# Nanobody design against a bacterial DUF2283 domain-containing protein

Target, a bacterial DUF2283 domain-containing protein: MATVNLDQVLTVVPQVLQLHQKNIWFSYDEEADVLYLNFKKPNRADDSELLDNDVLVRYEGEEVVGMTIMNASKKVGKK

Starting nanobody, numbered sequentially along the chain: EVQLVESGGGVVQPGGSLRLSCVASRINLGDYIIAWYRQTPGNQRDWLATITVRGRATYADSVKGRFTVSRDNAKNTVYLQMNSLRPEDTALYYCRDEDLQYWGQGTLVTVSS

A model of the two together, with the target as the first chain:
């Protein structure tokens, strides 16, 4: 089982707060290297917009309800 | 339980065409954003195309102009029309609901000269 690194989690807290969302759910799909972010549950997005050919912004009406971040591991800082 | 099942794969010559189908049980696909992915051995599954509830489609650059995604809500089916097929399109093809995040078995497409 994966072990959660508490110090690492705490380093992302300031960035998470800057999203200005009451709820944030993350789900990572290793098979596709896709990180799903949802700001609302339940949500049923009815439209989307593709950014930079690898980030899909999902909408319910005009409200952003989530993001599908493709090639997610490639967005981590390089080394 | 929700299941998405891909079909329509097969062997085709370069320049040929195939239409893949994605059918669902227990959900109305017309209420969901559906995406197509493909996978070659040893590689991740790559996004190809997405169709929204309203029918708007977006495509990866590698398939734009050759592939068309559509939906037929009466048949609870989403299609991927693949034209001008190339050997590099050989892969296992999957459909996926962007909200429920379930993978099926896929359908194999082989493009050989």
């Amino acid at each position: 089982m994966a072990t959660v690194n508490l110090d690492q989690v705490l380093t992302v807290v300031p960035q998470v707060l800057q999203l200005h969302q009451k709820n944030i759910w993350f789900s990572y799909d290793e098979e596709a290297d896709v990180l799903y972010l949802n700001f609302k549950k339940p949500n049923r997005a009815d439209d989307s917009e593709l950014l930079d050919n690898d980030v899909l912004v999902r909408y319910e009406g005009e409200e952003v309800v989530g993001m599908t971040i493709m090639n997610a591991s490639k967005k981590v800082g390089k080394k | 339980e929700v299941q998405l099942v891909e079909s329509g794969g097969g062997v085709v010559q370069p320049g040929g065409s195939l239409r893949l189908s994605c059918v669902a049980s227990r959900i109305n696909l017309g209420d969901y954003i559906i995406a197509w992915y493909r996978q070659t051995p040893g590689n991740q599954r790559d996004w190809l195309a997405t169709i929204t509830v309203r029918g708007r489609a977006t495509y990866a650059d590698s398939v734009k102009g050759r592939f068309t995604v559509s939906r037929d809500n009466a048949k609870n089916t989403v299609y991927l029309q693949m034209n001008s097929l190339r050997p590099e399109d050989t892969a296992l093809y999957y459909c996926r609901d962007e909200d429920l995040q379930y993978w099926g078995q896929g359908t194999l497409v082989t493009v050989s000269s």

All structures and outcomes here come from a structure prediction model, and none has been tested by experiment.

Candidate 1. D31E lengthens Asp31 in the binder's CDR1, which lies against target Arg44 and forms a salt bridge with it. The mutation is predicted to be neutral, and the starting design remains the running best. Glu31 makes the same contacts, suggesting that the flexible arginine can meet a carboxylate at either length.

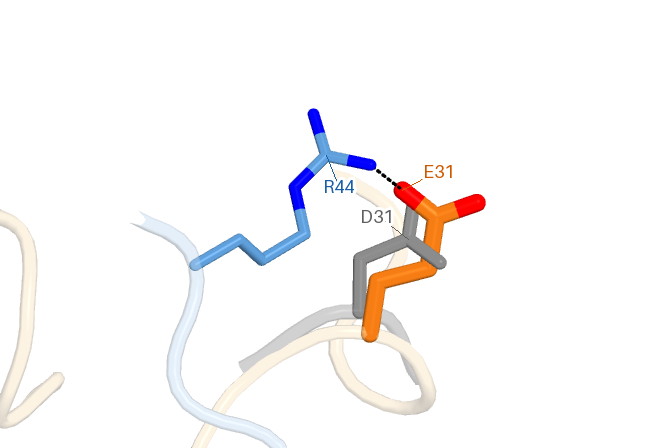
Close-up of D31E with target Arg44, showing the old side chain in gray, the new one in orange and target residues in blue. Each close-up shows one of several predicted models, with close polar atoms joined by dashes; the description keeps to bonds found in a majority of the models.

Candidate 2. R54K/L100G changes Arg54 in CDR2, which forms a salt bridge with target Asp46, and Leu100 in CDR3, which has no lasting contact with the target. The candidate ranks worse and is dropped. The model cannot place it reliably. Lysine keeps the charge, while glycine may loosen CDR3, but the two effects cannot be separated here.

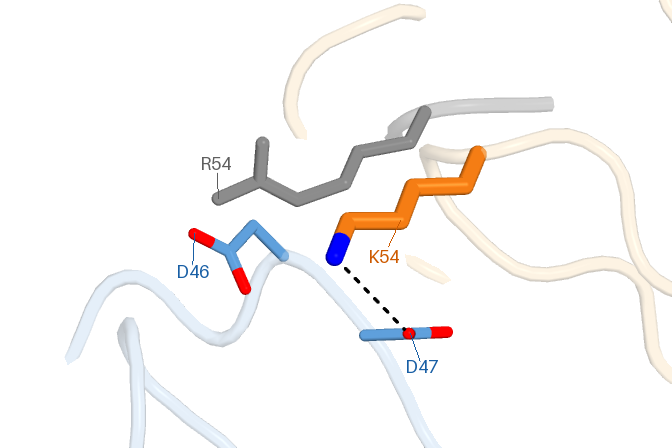
Close-up of R54K with target Asp46 and Asp47.

Candidate 3. Y32W/R96K enlarges CDR1 Tyr32, which only grazes target Arg44, and replaces CDR3 Arg96, which pairs with target Asp29 and both touches and hydrogen-bonds to target Tyr36. By the model, this candidate is much less likely to bind, and it is discarded. Its position on the target is uncertain, so contacts offer no explanation and neither mutation can be singled out.

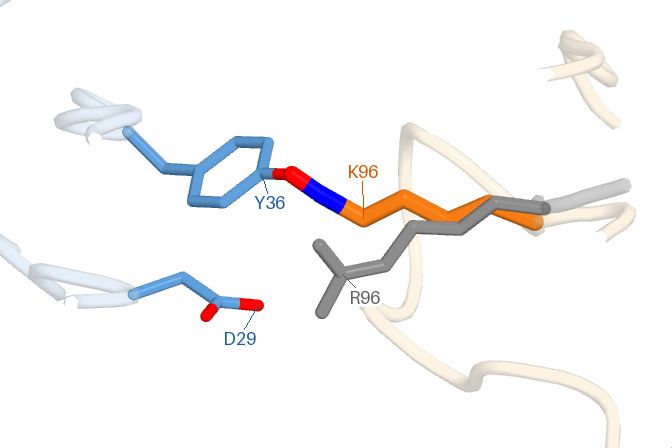
Close-up of R96K with target Asp29 and Tyr36.

Candidate 4. T52S removes a methyl group from CDR2 Thr52, which rests against Asp47 and Ser48 in a target strand. The ranking hardly moves, and the starting design stays. Ser52 loses touch with Ser48 but hydrogen-bonds to Asp47, while binder Arg54 and Thr58 pick up contacts with target Asp47 and Leu50, respectively. Either small hydroxyl side chain seems to fit.

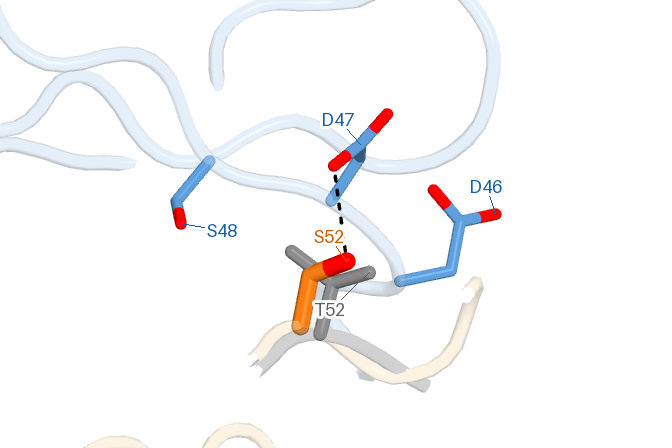
Close-up of T52S with target Asp46, Asp47 and Ser48.

Candidate 5. D31I/D99T replaces two binder aspartates that form salt bridges: Asp31 with target Arg44, and Asp99, in CDR3, with target Arg58. The modelled interaction gets weaker, and the pair is not kept. Ile31 finds no stable partner and Thr99 only brushes target Asn43. Binder Trp47 and Thr58 gain contacts with target leucines, which apparently do not offset the combined loss of the charge pairs.

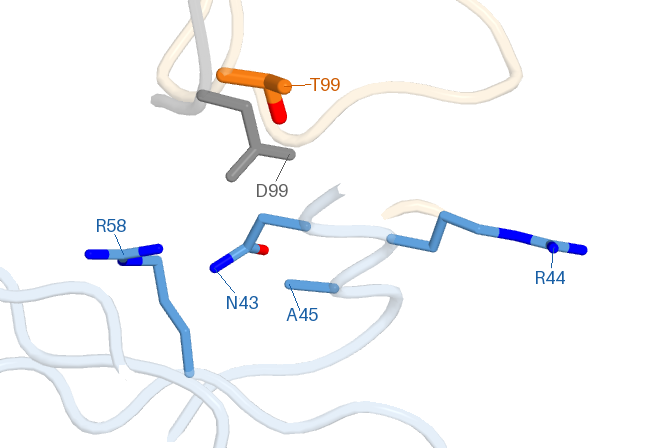
Close-up of D99T with target Asn43, Arg44, Ala45 and Arg58.

Candidate 6. D31Y/Q101S puts an aromatic ring in place of the binder's partner for target Arg44 and shortens CDR3 Gln101, which hydrogen-bonds to target Ser27 and leans on target Tyr36. This pair is predicted to be deleterious and is set aside. No dependable arrangement of the complex emerges. The missing charge or the shorter reach of serine could be responsible.

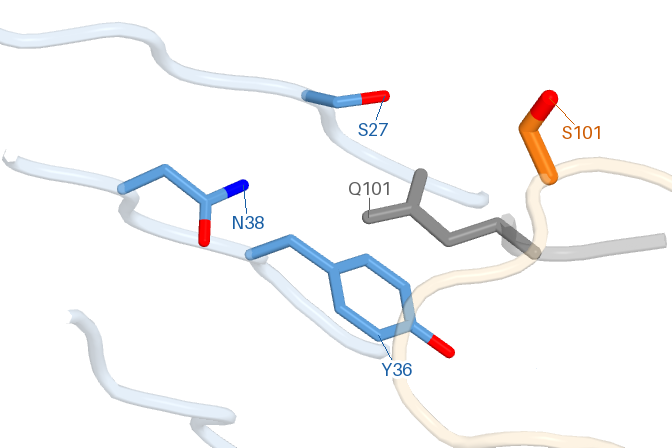
Close-up of Q101S with target Ser27, Tyr36 and Asn38.

Candidate 7. T52S/V53I alters neighbors in CDR2: Thr52, beside target Asp47 and Ser48, and Val53, which touches target Asp46 and shares a backbone hydrogen bond with it. The candidate ranks below the running best and is dropped. The model is unsure where it sits. Since T52S alone is neutral, suspicion falls on the larger Ile53, by itself or together with the serine, perhaps because it disturbs the backbone pairing.

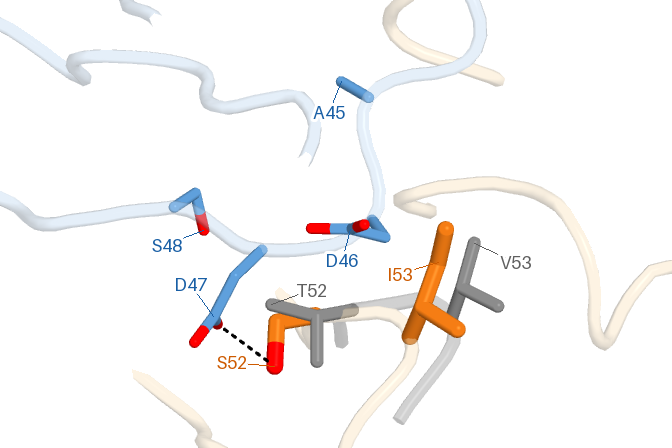
Close-up of T52S/V53I with target Ala45, Asp46, Asp47 and Ser48.

Candidate 8. R54D/R96Q reverses the charge of binder Arg54, paired with target Asp46, and neutralizes binder Arg96, which engages target Asp29 and Tyr36. The modelled interaction becomes far weaker, so the starting design stands. There is no reliable complex to inspect, but a likely cause is the loss of positive charge facing an acidic surface, with Asp54 possibly adding repulsion.

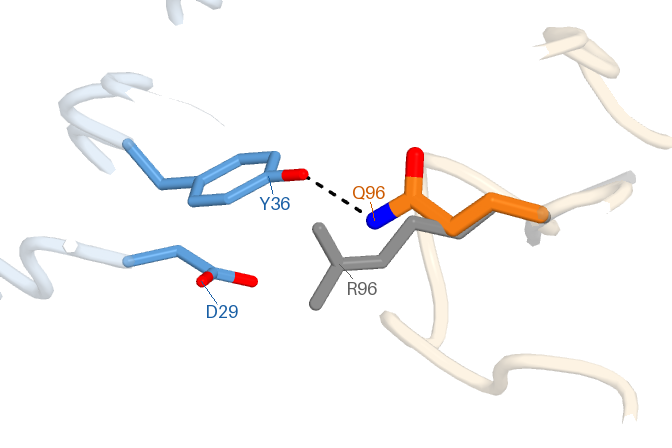
Close-up of R96Q with target Asp29 and Tyr36.

Candidate 9. T58H replaces CDR2 Thr58, which makes only marginal contact with target Leu56. The candidate ranks better and becomes the running best. His58 hydrogen-bonds to both the backbone and side chain of target Ser48 and lies against target Glu49, Leu50 and Leu56. Binder Thr52 and Arg54 also engage the target's Asp46–Asp47 stretch more fully. The imidazole probably suits this spot because it spans a gap that threonine leaves open, offering nitrogens to the serine and a flat ring to the leucines.

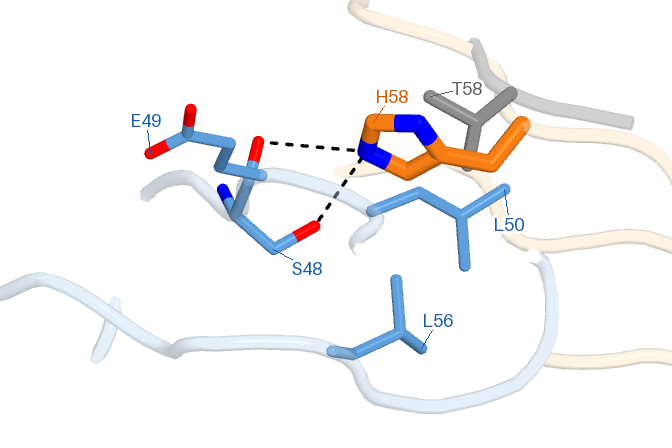
Close-up of T58H with target Ser48, Glu49, Leu50 and Leu56.

Candidate 10. H58S/E98N shrinks binder His58, with its contacts to target Ser48, Glu49, Leu50 and Leu56, and replaces CDR3 Glu98, which hydrogen-bonds to target Thr68. The prediction is strongly deleterious, and the T58H design is retained. The binder's placement becomes uncertain. Serine is presumably too short to do the histidine's job, although Asn98 may contribute to the loss.

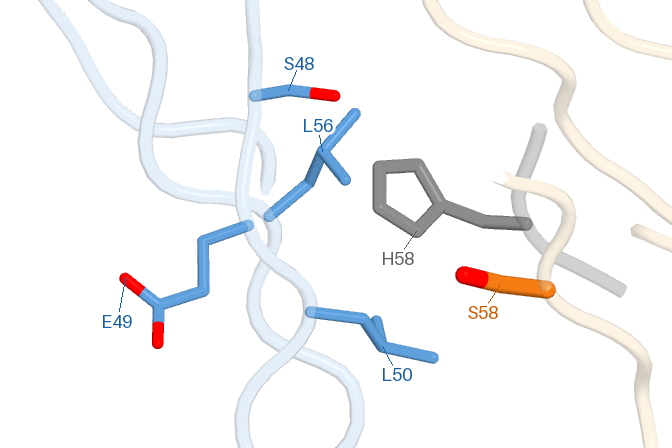
Close-up of H58S with target Ser48, Glu49, Leu50 and Leu56.

Candidate 11. R56K exchanges one basic residue for another in CDR2, where Arg56 forms a salt bridge with target Asp47 and a hydrogen bond to the backbone of target Ser48. The model rates the candidate less likely to bind, and Arg56 stays. Lys56 keeps the hydrogen bond but not the salt bridge. Binder Asp31 regains its pairing with target Arg44, yet binder Thr50, Thr52 and Arg54 each lose an interaction. Charge alone seems insufficient: the broad guanidinium can reach both target residues and may steady the surrounding loop.

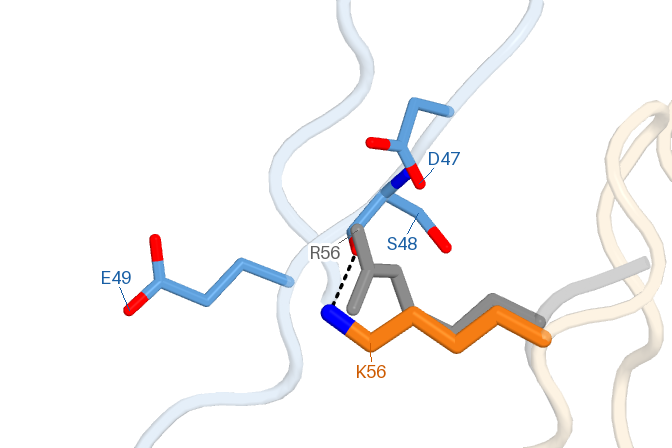
Close-up of R56K with target Asp47, Ser48 and Glu49.

Candidate 12. R54K/D99V changes binder Arg54, which now touches target Asp46 and Asp47 and holds Asp46 through a salt bridge and a backbone hydrogen bond. It also changes binder Asp99, which by now only skims target Asn43. The modelled interaction gets stronger, and both mutations join the running best. Lys54 keeps the backbone bond and the Asp47 contact, Val99 settles against Asn43, and binder Ile33 reaches Asp46. The salt bridges from binder position 54 and from binder Arg45 to target Glu31 disappear. Better nonpolar contact may outweigh those losses, though neither mutation is tested alone. The result also suggests that L100G is the likelier problem in candidate 2.

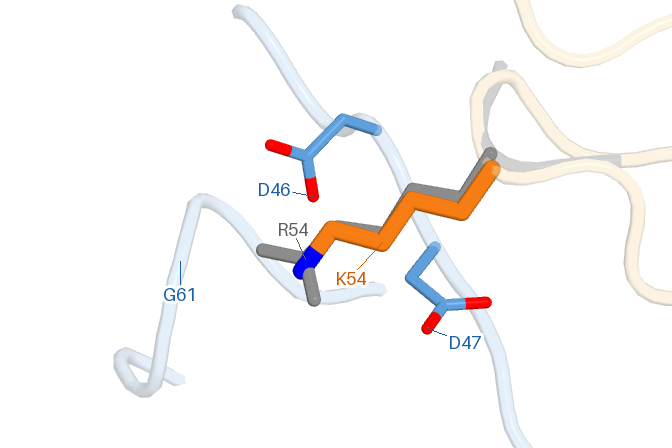
Close-up of R54K with target Asp46, Asp47 and Gly61.

Candidate 13. V99K/Q101K places lysines in CDR3 at Val99, which contacts target Asn43, and Gln101, which contacts target Tyr36. The pair is predicted to make little difference and is not carried forward. Lys99 hydrogen-bonds to the Asn43 backbone, while Lys101 makes no consistent contact. Binder Arg45 and Glu98 gain salt bridges with target Glu31 and Arg58, but binder Arg96 lets go of Tyr36. The gains and losses appear to cancel.

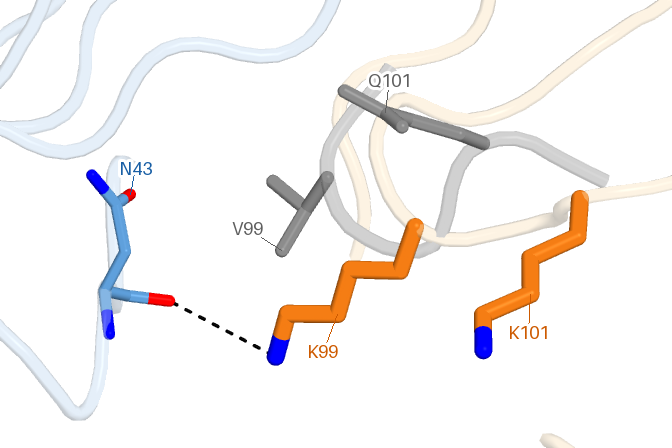
Close-up of V99K/Q101K with target Asn43, with the old binder laid onto the new pose.

Candidate 14. D31L/R56Y replaces binder Asp31, now only in light contact with target Ala45, and binder Arg56, which bridges target Asp47 and the Ser48 backbone. The candidate ranks far worse and is discarded. Leu31 is as marginal as the aspartate, and Tyr56 has no steady partner. Binder Lys54 takes up a salt bridge with Asp47 but loses its backbone bond to target Asp46, and binder Thr50 and Thr52 also lose interactions. The resemblance to R56K points to the missing arginine as the probable main cause.

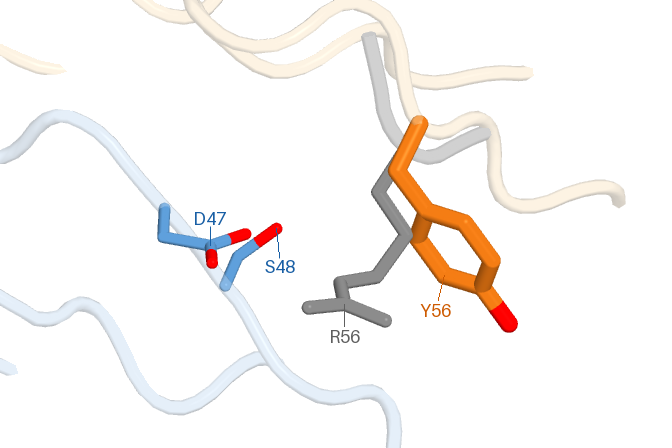
Close-up of R56Y with target Asp47 and Ser48.

Candidate 15. I33F/R96K enlarges CDR1 Ile33, which sits against target Ala45, Asp46, Asp47 and Arg58, and replaces binder Arg96, the partner of target Asp29 and Tyr36. The pair is predicted to be beneficial and gives a new running best. Phe33 keeps the isoleucine's contacts and extends to target Ser48. Lys96 preserves the salt bridge and hydrogen bond, though it no longer lies against Tyr36. Binder Arg45 recovers its salt bridge with target Glu31, while binder Glu98 loses its bond to target Thr68. Fuller coverage of the strand by the phenyl ring is a plausible reason, but the credit belongs to the pair. With Lys96 tolerated here, Trp32 becomes the stronger suspect in candidate 3.

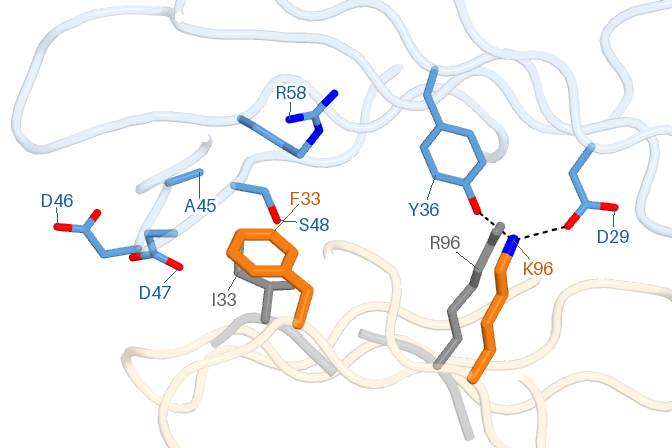
Close-up of I33F/R96K with target Asp29, Tyr36, Ala45, Asp46, Asp47, Ser48 and Arg58.

Candidate 16. F33W further enlarges binder Phe33, which covers target Ala45 through Ser48 and Arg58. Predicted binding is much weaker, and phenylalanine stays. Trp33 hydrogen-bonds to the Ala45 backbone and reaches target Leu56, but loses Asp46. Binder Thr52 also leaves target Asp47, and binder Val53 loses its backbone bond to Asp46. The indole seems too large, gaining contacts of its own while pushing CDR2 off the strand.

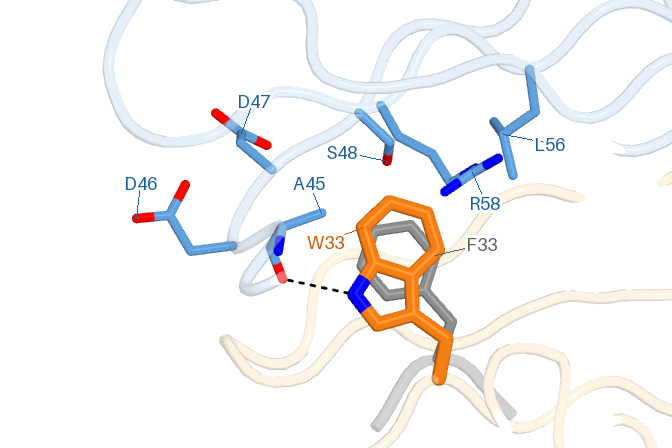
Close-up of F33W with target Ala45, Asp46, Asp47, Ser48, Leu56 and Arg58.

Candidate 17. T52Y/K96R puts a large ring at binder Thr52, which touches and hydrogen-bonds to target Asp47, and restores arginine at binder Lys96, bonded to target Asp29 and Tyr36. The candidate falls far below the running best and is dropped. The model finds no convincing placement for it. Arg96 is compatible with earlier designs, so crowding by Tyr52, where threonine and serine both fit, is the likelier explanation.

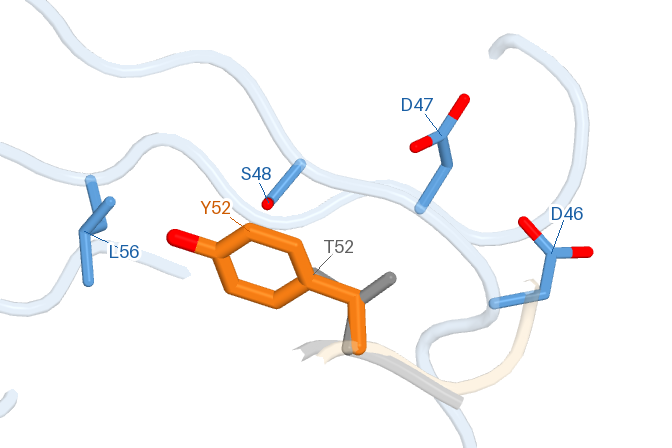
Close-up of T52Y with target Asp46, Asp47, Ser48 and Leu56.

Candidate 18. R56Q/Y59W neutralizes binder Arg56, which holds target Asp47 and the Ser48 backbone, and enlarges CDR2 Tyr59, which only grazes target Leu50. By the model, binding becomes far less likely, and the running best is unchanged. The complex is too uncertain to read. Glutamine cannot form the Asp47 salt bridge, in keeping with the other losses at position 56, but Trp59 may also play a part.

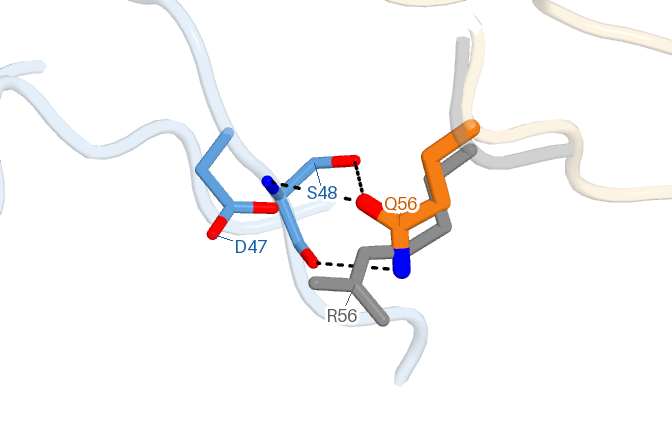
Close-up of R56Q with target Asp47 and Ser48.

The best design overall is candidate 15, carrying I33F/R54K/T58H/R96K/D99V. It ranks far better than the start, and the model is confident of its interface.

Final nanobody: EVQLVESGGGVVQPGGSLRLSCVASRINLGDYFIAWYRQTPGNQRDWLATITVKGRAHYADSVKGRFTVSRDNAKNTVYLQMNSLRPEDTALYYCKDEVLQYWGQGTLVTVSS

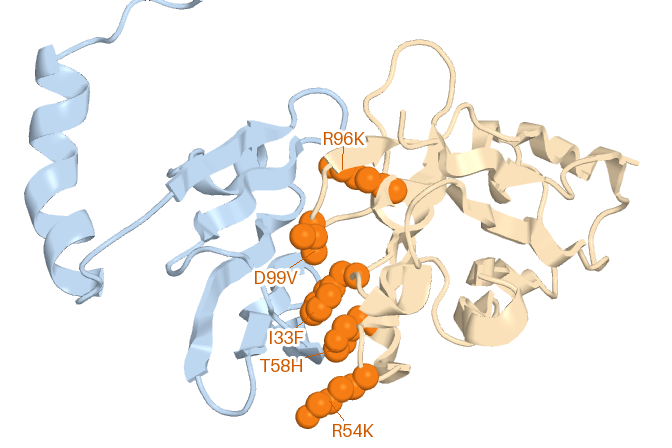
The whole final complex, with the target in pale blue, the binder in pale orange and the side chains that differ from the start as orange spheres.

The predictions favor a binder that fits closely along the target's acidic strand from Asp46 to Leu50. On the binder, that means a small hydroxyl residue at 52, backbone hydrogen bonds from Val53 and Lys54 to target Asp46, and arginine at 56 to hold target Asp47 and Ser48. Histidine at 58, the one gain traced to a single mutation, combines hydrogen bonding to Ser48 with cover for target Leu50 and Leu56. Binder position 33 appears to need a hydrophobic side chain, with room for phenylalanine but not tryptophan.

On the other side of the interface, the predictions favor lysine or arginine at binder position 96, facing target Asp29 and Tyr36. Binder Glu98 and Gln101 also meet Tyr36, and Val99 rests on target Asn43 without needing a charge. The framework contributes too, though it is never varied: binder Tyr37, Gln44, Arg45 and Trp103 engage the target's Asp29–Val34 region, Trp47 covers target Leu50 and Met70, and Asp61 bonds to target Asn53.

The main things to avoid are replacing binder Arg56, even with lysine, and adding bulk that lifts CDR2 from the strand. Evidence from paired mutations also argues, less firmly, against a large ring at 32 or 52, isoleucine at 53, a short side chain at 58, glycine at 100, and giving up the positive charges at 54 and 96. New contacts seem to help most when they leave the binder's backbone pairing with target Asp46 intact.